# Shaping a minibinder against a tetratricopeptide repeat protein

The starting design is a 92-residue minibinder that lays its second and third helices against a tetratricopeptide repeat protein from Synechococcales.

Target: MSRDDCLREVTLDRLEEQIAVCDKVVAAYPDDPGPRNERYLLHSLAGNDEQACEDLREALRLAERLPEDELDAQLRSDLEVRRELCAEGPLTSPPTPPAPSP

Starting binder: SIEERILDLIREMFGESDDEEDEEKAEIFVRIMEEVLRNVLFRARKFGLSREEVREILEARMSGQERTLRKMGVNIDLSEEAIDEIIELIFD

Here is the predicted structure of the unmutated complex.
């Protein structure tokens, strides 16, 4: 089971199948916020907003265990956006210039 | 709403395809762009951002989706011209 299996070949017709695949990825990597951040997207596409925000809250909790410089920049950006969309907290500081891609 | 108008613009840019897979990938792209736009518009209003600052955030958020889109097999990207049109709609 690869960390990257959550979003492989997603189709709108088979979102439930892909969510089930991602359930297995999350179970295989329970301390990694990444798979939950990806399952957020699958649930959001499926209209499962409550389940998406549940994954976000857990992903945020897991990310708190990581030093800021070890959290993947794309993951950090996703979590910030999604926290705002789920109405979980205030916006952070005014935007800084975007970090270069790794 | 401004968001809906921008999403309709994006759909028009990618809505012509003879391939059912391409149509589905375009719809997935639109749904991901909805997330980006909601965040960009929220930040623009909250912080009173300039046109140039909004463009920078939009580009950064789109770049931040590059890995996600690649994993999903979505090979769609907004041209500079499309981004210009989106910015015009936001500041209309």
């Amino acid at each position: 089971m690869s960390r990257d299996d959550c979003l492989r070949e997603v189709t709108l017709d088979r979102l439930e199948e892909q969510i089930a695949v991602c359930d297995k990825v999350v179970a295989a990597y329970p301390d990694d916020p990444g798979p939950r951040n990806e399952r957020y997207l699958l649930h959001s596409l499926a209209g499962n907003d409550e389940q998406a925000c549940e994954d976000l809250r857990e992903a945020l909790r897991l990310a708190e265990r990581l030093p800021e410089d070890e959290l993947d920049a794309q993951l950090r950006s996703d979590l910030e956006v999604r926290r705002e969309l789920c109405a979980e907290g205030p916006l952070t500081s005014p935007p800084t210039p975007p970090a270069p891609s790794p | 709403s401004i968001e809906e108008r921008i999403l309709d613009l994006i759909r028009e840019m990618f809505g012509e395809s003879d391939d059912e897979e391409d149509e589905e990938k375009a719809e997935i792209f639109v749904r991901i762009m909805e997330e980006v736009l909601r965040n960009v518009l929220f930040r623009a209003r909250k912080f009173g951002l300039s046109r140039e600052e909004v463009r920078e955030i939009l580009e950064a958020r789109m770049s931040g989706q590059e890995r996600t889109l690649r994993k999903m097999g979505v090979n769609i990207d907004l041209s500079e011209e499309a981004i210009d049109e989106i910015i015009e709609l936001i500041f209309d």

Binder helix 2 runs from target L12, past L41 and L45, to V81, R82, E84 and L85. Helix 3 meets target L7 and V10, with salt bridges to D4, E38 and D72 nearby. Nothing here comes from a binding experiment: every structure and effect is predicted.

Each step alters the incumbent, the best design so far. Residues belong to the binder unless marked as the target's.

## The two contact helices

Q: What happens to binding of the target when the binder carries E24R+R38H?

A: Binding is predicted to deteriorate. E24 lies against target T11 and L12 and hydrogen bonds to the L12 backbone. R24 makes no lasting contact, although its charge might seem to suit nearby target D13. Further along helix 2, H38 exchanges a glancing touch on target L85 for contact with L91. I32 also loses target L41, and Q65 its hydrogen bond to target D78. The starting design remains the incumbent.

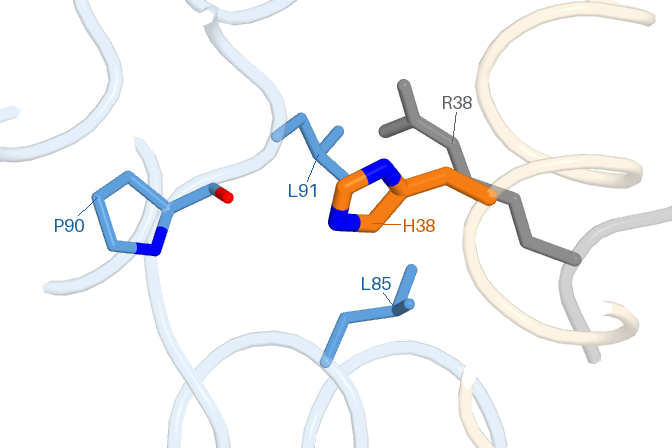
R38H near target L85, P90 and L91, with the old side chain gray, the new one orange and target residues blue. These views use one predicted model apiece and draw its polar contacts as dashes; only those that persist from model to model count as bonds in the text.

Q: How does G64A+T68M change affinity for the target?

A: It probably lowers it sharply, and the complex can no longer be modelled with confidence. On helix 3, G64 only grazes target Q74 and D78, and T68 grazes target L7 and L41. Both replacements add bulk, so crowding is plausible, but there is no reliable structure to confirm it. Neither is kept.

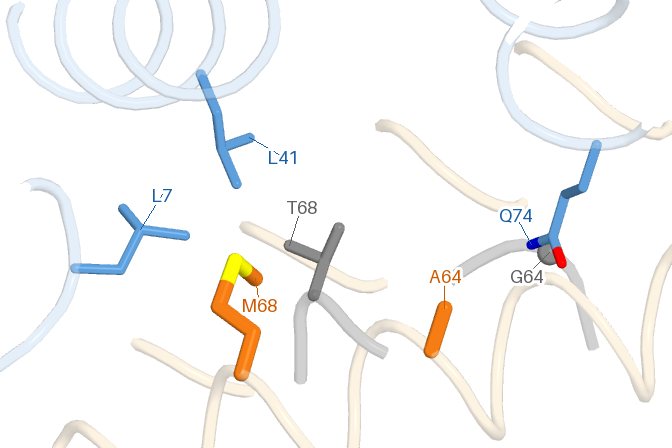
G64A+T68M with target L7, L41 and Q74.

Q: Would you expect E35D+R38K+F47Y+E56K to help this binder engage the target?

A: No, it should hinder engagement severely, and again no trustworthy placement emerges. E35 rests on target L85 and forms a salt bridge with R82, which the shorter aspartate may struggle to reach. R38 merely brushes target L85, while F47 and E56 have no consistent partner. E35D is thus a suspect, though the four changes cannot be separated. All are dropped.

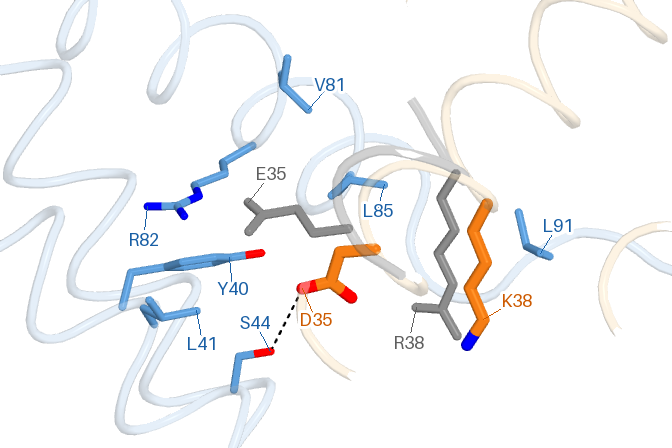
E35D+R38K among target residues including V81, R82 and L85.

Q: Is the E24D+R31H+N39A+G64A variant a stronger or weaker binder than the incumbent?

A: Stronger, by prediction. D24 keeps the backbone hydrogen bond to target L12, despite staying near the like-charged D13. H31 replaces arginine's bonds to the backbone of target S44 and L45 with a hydrogen bond to S44 and close contact with both. A39 gives up a hydrogen bond to target E84 but stays on V81, and A64 skims target Q74 and S77.

Compact side chains may let helix 2 settle more snugly, but the credit is shared. Because alanine is tolerated at 64 here, T68M looks the likelier cause of the earlier loss. All four changes enter the incumbent.

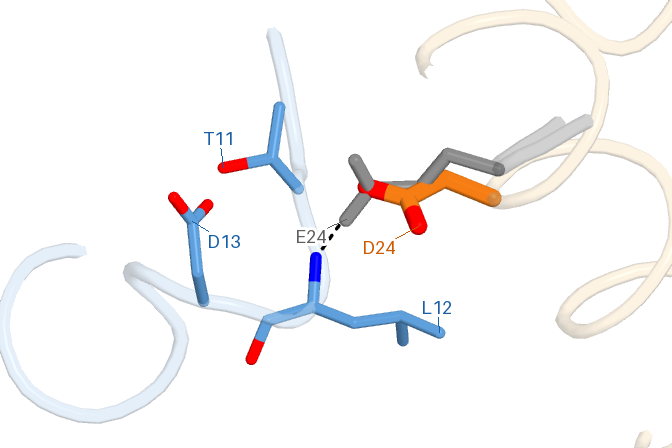
E24D beside target T11, L12 and D13.

Q: Is the D24F+M72V variant going to bind the target worse?

A: Yes, worse in the model. F24 leans on target L12 and D13, but its ring cannot supply aspartate's hydrogen bond. M72 spans target L7, V10 and L41, whereas the short, branched V72 reaches only V10. Either loss could matter, and the incumbent stands.

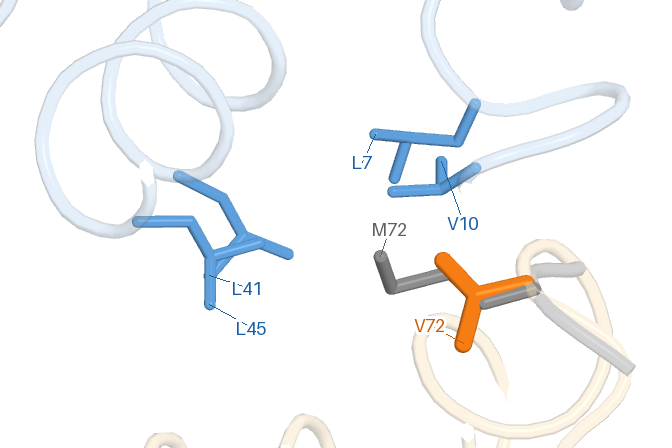
M72V facing target L7, V10, L41 and L45.

## Around target S77 to E84 and the binder's periphery

Q: Does F42K+R61H turn this into a better or a worse binder?

A: A better binder, the model suggests. F42 simply rests on target E84, while K42 hydrogen bonds to its backbone and brings positive charge to an acidic area. R61 touches only target V81, but H61 fits against S77, E80 and V81 and hydrogen bonds to S77. A39 also gains contact with target E84, and T68 a backbone hydrogen bond involving target Q74. Both new residues appear to suit this polar surface, and both are carried forward.

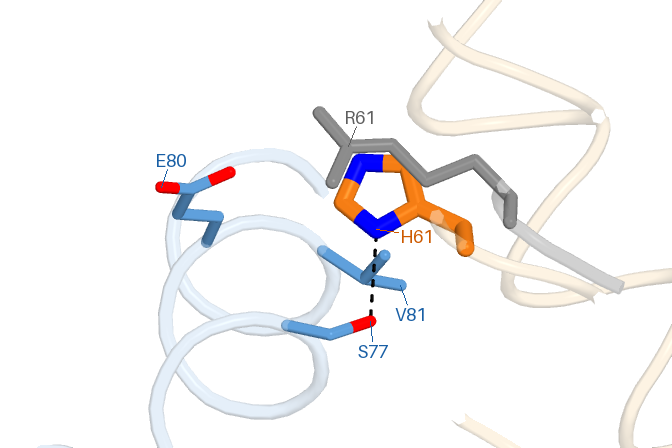
R61H next to target S77, E80 and V81.

Q: What happens to binding when the binder carries R67P?

A: Binding probably stays level. The salt bridge from R67 to target D72 gives way to proline lying against target Q74, and T68 loses its backbone hydrogen bond there. Proline often disrupts helices, yet this spot seems tolerant and the bridge dispensable. The incumbent keeps R67.

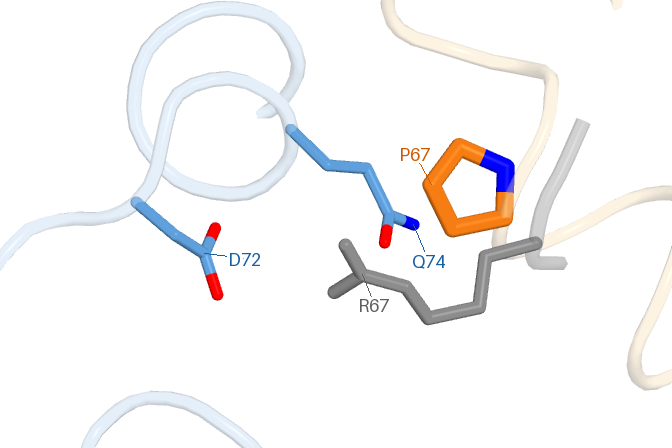
R67P near target D72 and Q74.

Q: How does F14R change affinity for the target?

A: It probably raises it. Neither residue at this loop position holds a contact with the target, so there is no direct explanation. Elsewhere, R43 gains contact with target E84 and L91, and K46 hydrogen bonds to the backbone of target G89, while E35 loses its bridge to target R82. The effect may pass through the binder's own shape or charge. R14 joins the incumbent.

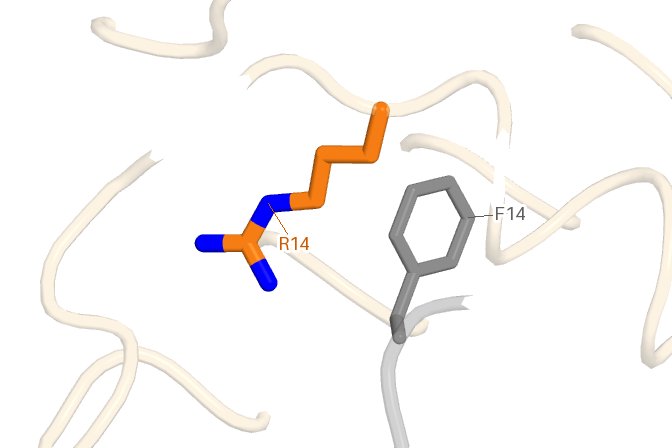
F14R, with the old binder laid onto the new pose and no target residue close enough to draw.

## The hydrophobic patch at target L7 and V10, and the binder's flanks

Q: Would you expect A39Q+K42N+A60M+M72W to help the binder engage the target?

A: No, it should hinder engagement greatly. Q39 hydrogen bonds to target E84 and retains L85, but loses alanine's contact with V81. N42 gives up all of lysine's hold on target E84, including a salt bridge. M60 trades target P98 for a faint touch on V81. W72 keeps methionine's three hydrophobic partners and adds a hydrogen bond to the backbone of target L7.

The binder shifts, however, and R43 and K46 lose contacts in the target's tail. Added bulk and the missing charge may outweigh the new bonds. The set is discarded.

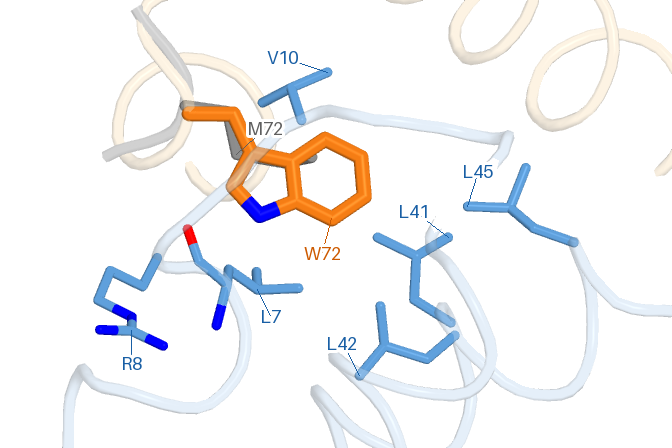
M72W among target residues including L7, V10 and L41.

Q: Is the E3D+M72L variant stronger or weaker than the incumbent?

A: It is predicted to be stronger. Loop position 3 stays clear of the target with either acid. L72 holds target L7 and V10 but lets go of L41. R43 switches its salt bridge from target E80 to E84, while K46 and F47 lose target G89 and L91, respectively. The contacts do not clearly explain the gain, though leucine may cover the patch with less flexibility to lose than methionine. Both changes pass into the incumbent.

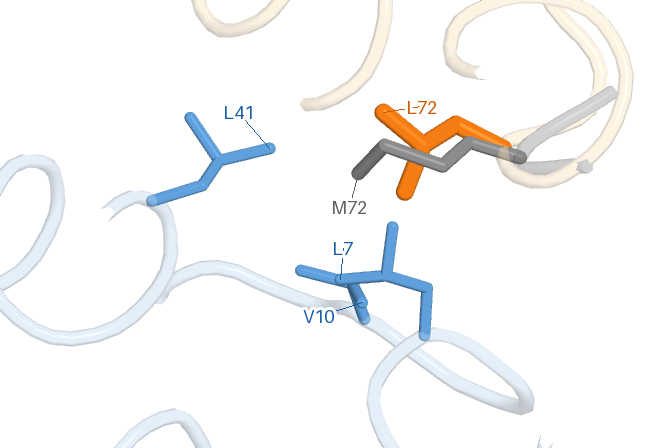
M72L facing target L7, V10 and L41.

Q: Is the L41Y variant going to bind the target worse?

A: Yes, far worse by prediction. Position 41 on helix 2 has no stable target contact before or after. R43 loses its packing against target E84, and Q65 its hydrogen bond to target Q74. New contacts from I28, E35 and K42 to target V10, R82 and E88, respectively, do not account for the drop. The larger, more polar tyrosine may disturb the binder's own helix packing. L41 stays.

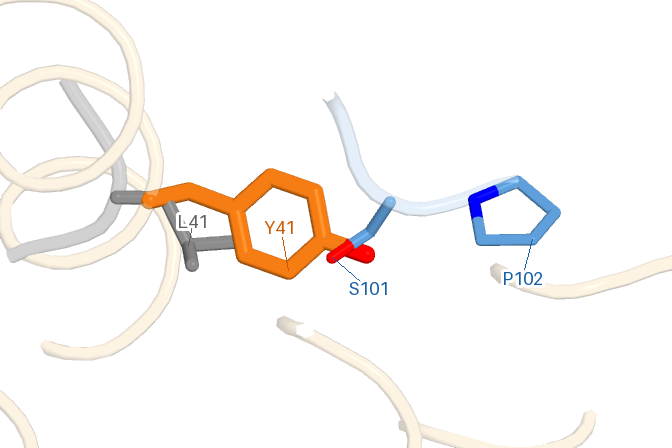
L41Y near target S101 and P102, with the old binder laid onto the new pose.

## The acidic rim and the binder's outer positions

Q: Does E20I+R43K make this a better or a worse binder?

A: A worse binder, as computed. K43 still lies against target E84 but lacks arginine's salt bridge. Position 20 makes no lasting target contact either way, though isoleucine removes a charge from an acidic binder loop. Either change could be responsible, and neither is adopted.

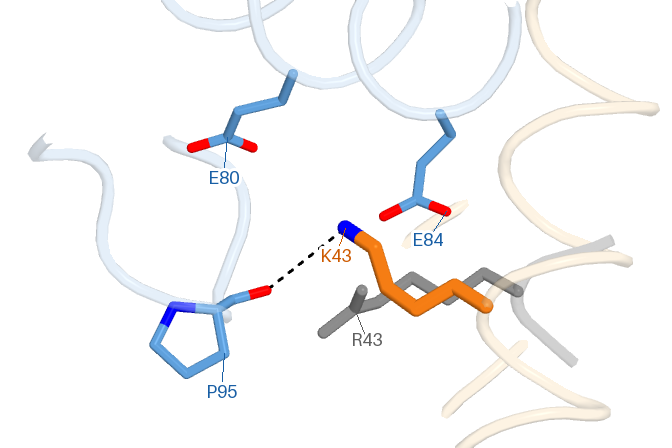
R43K near target E80, E84 and P95.

Q: What happens to binding when the binder carries R67E?

A: It is expected to stay level. Reversing the charge removes the bridge to target D72 and leaves E67 just brushing target Q74. Q65 loses its hydrogen bond to target Q74, while F47 gains target P95. As with proline, the result suggests that this bridge contributes little. The incumbent is unchanged.

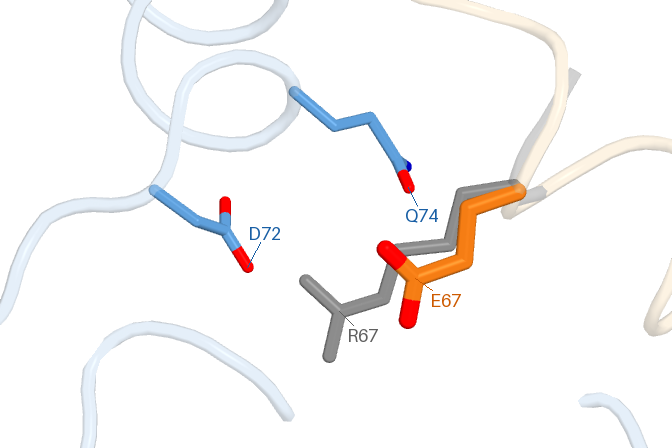
R67E beside target D72 and Q74.

Q: How does E27R+R38Y+E66K+R67K change affinity for the target?

A: It probably lowers it. R27 stays on target L12, and Y38 stays on target L85 while adding a hydrogen bond to E88. Position 66 still skims target Q74, and K67 only grazes target D72 and Q74, without a bridge. A39 loses target L85, and Q65 its bond to target Q74. Given the tolerance at 67, the other changes seem likelier causes, but none is isolated. All are set aside.

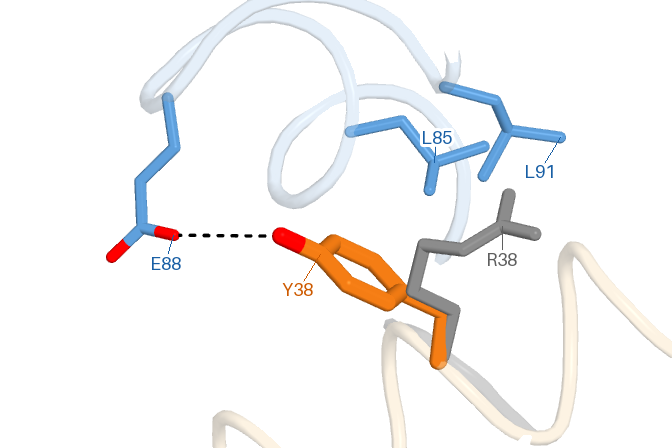
R38Y near target L85, E88 and L91.

Q: Would you expect K71Y+L72V to help the binder engage the target?

A: No, it should hinder engagement. K71 bridges target D4 and E38, whereas neutral Y71 makes only fleeting contact with target D4, L7 and R8. V72 again reaches target V10 but misses L7, and R43 loses its packing on target E84. Both charge pairing and hydrophobic cover shrink, which plausibly explains the decline. The incumbent stands.

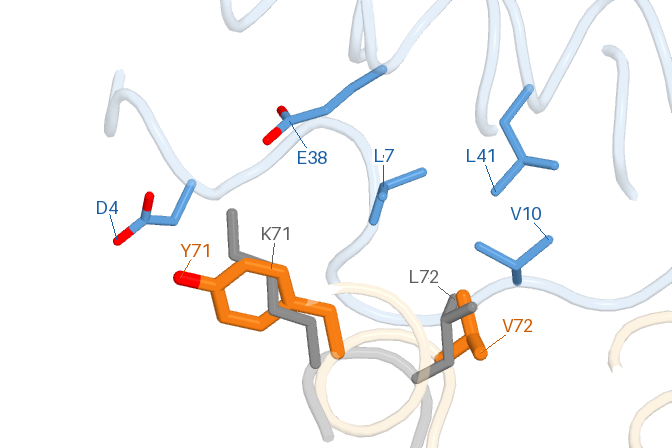
K71Y+L72V with target D4, L7, V10, E38 and L41.

Q: Is the R43K+E56S variant stronger or weaker than the incumbent?

A: Neither, it is predicted to be about on par. Here K43 touches target E80 and E84 and moves the salt bridge to E80. Position 56 remains out of contact. Lysine can therefore serve at 43, and the earlier decline may reflect E20I or the absence of any bridge in that variant. The incumbent retains R43 and E56.

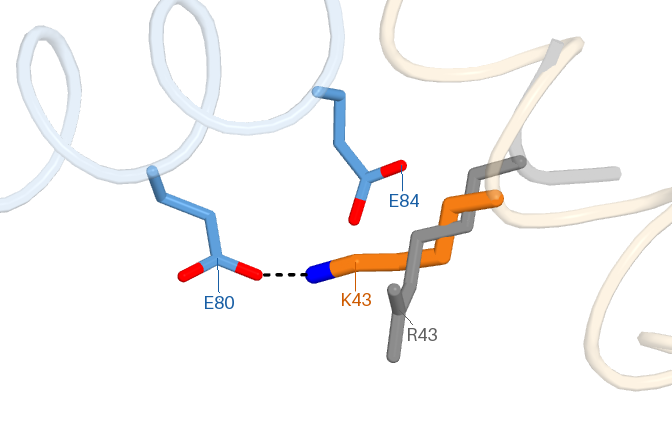
R43K beside target E80 and E84.

Q: Is the D3L+I90M variant going to bind the target worse?

A: Yes, it is modelled as worse. Neither loop position 3 nor position 90 on helix 4 engages the target, before or after. R43 loses its bridge to target E84, while E35 regains one to target R82 and K71 gains contact with target L7. These shifts leave the cause unclear, and an effect on the binder's fold is possible. Neither change is kept.

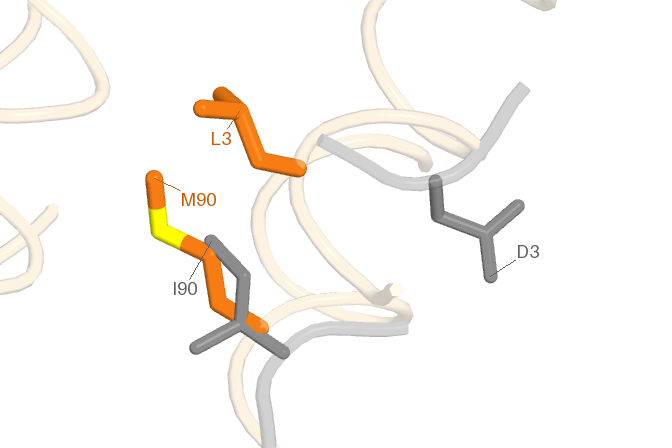
D3L+I90M, with the old binder laid onto the new pose and no target residue close enough to draw.

## The whole interface

The best design carries E3D+F14R+E24D+R31H+N39A+F42K+R61H+G64A+M72L. It is predicted to bind far better than the start, with a confidently modelled interface.

Final binder: SIDERILDLIREMRGESDDEEDEDKAEIFVHIMEEVLRAVLKRARKFGLSREEVREILEAHMSAQERTLRKLGVNIDLSEEAIDEIIELIFD

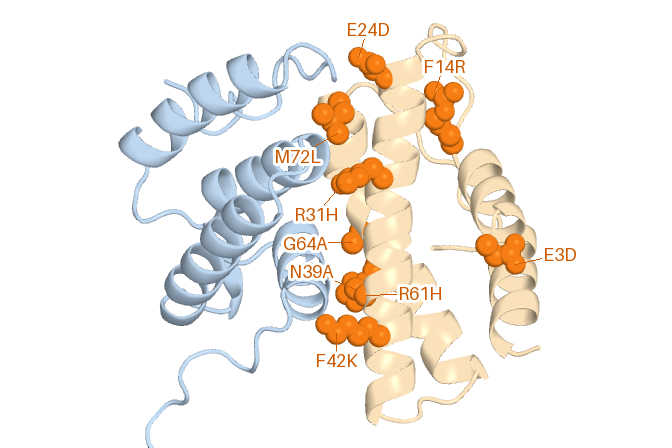
The final complex, with the target pale blue, the binder pale orange and side chains that differ from the start as orange spheres.

Most changes come in groups, so preferences at single positions are inferences. Along helix 2, the predictions favor a short acid at 24 that hydrogen bonds to the backbone of target L12, hydrophobic I28 and I32 against the target's leucines, histidine at 31 on target S44 and L45, and a small alanine at 39 against target V81, E84 and L85. Positive side chains at 42, 43 and 46 suit the acidic area around target E84.

Along helix 3, they favor histidine at 61 beside target S77, a small residue at 64, and polar Q65 and T68 near target Q74. Lysine at 71 pairs with target D4 and E38, and leucine at 72 covers target L7 and V10. Position 67 is forgiving, and arginine at 14 helps without touching the target.

The predictions weigh against arginine or phenylalanine at 24, added bulk at 39 or 68, losing the positive charge at 42 or 71, and valine or tryptophan at 72, though each appears only alongside other changes. The clearest single change to avoid is tyrosine at binder position 41, where leucine may support the interface from within.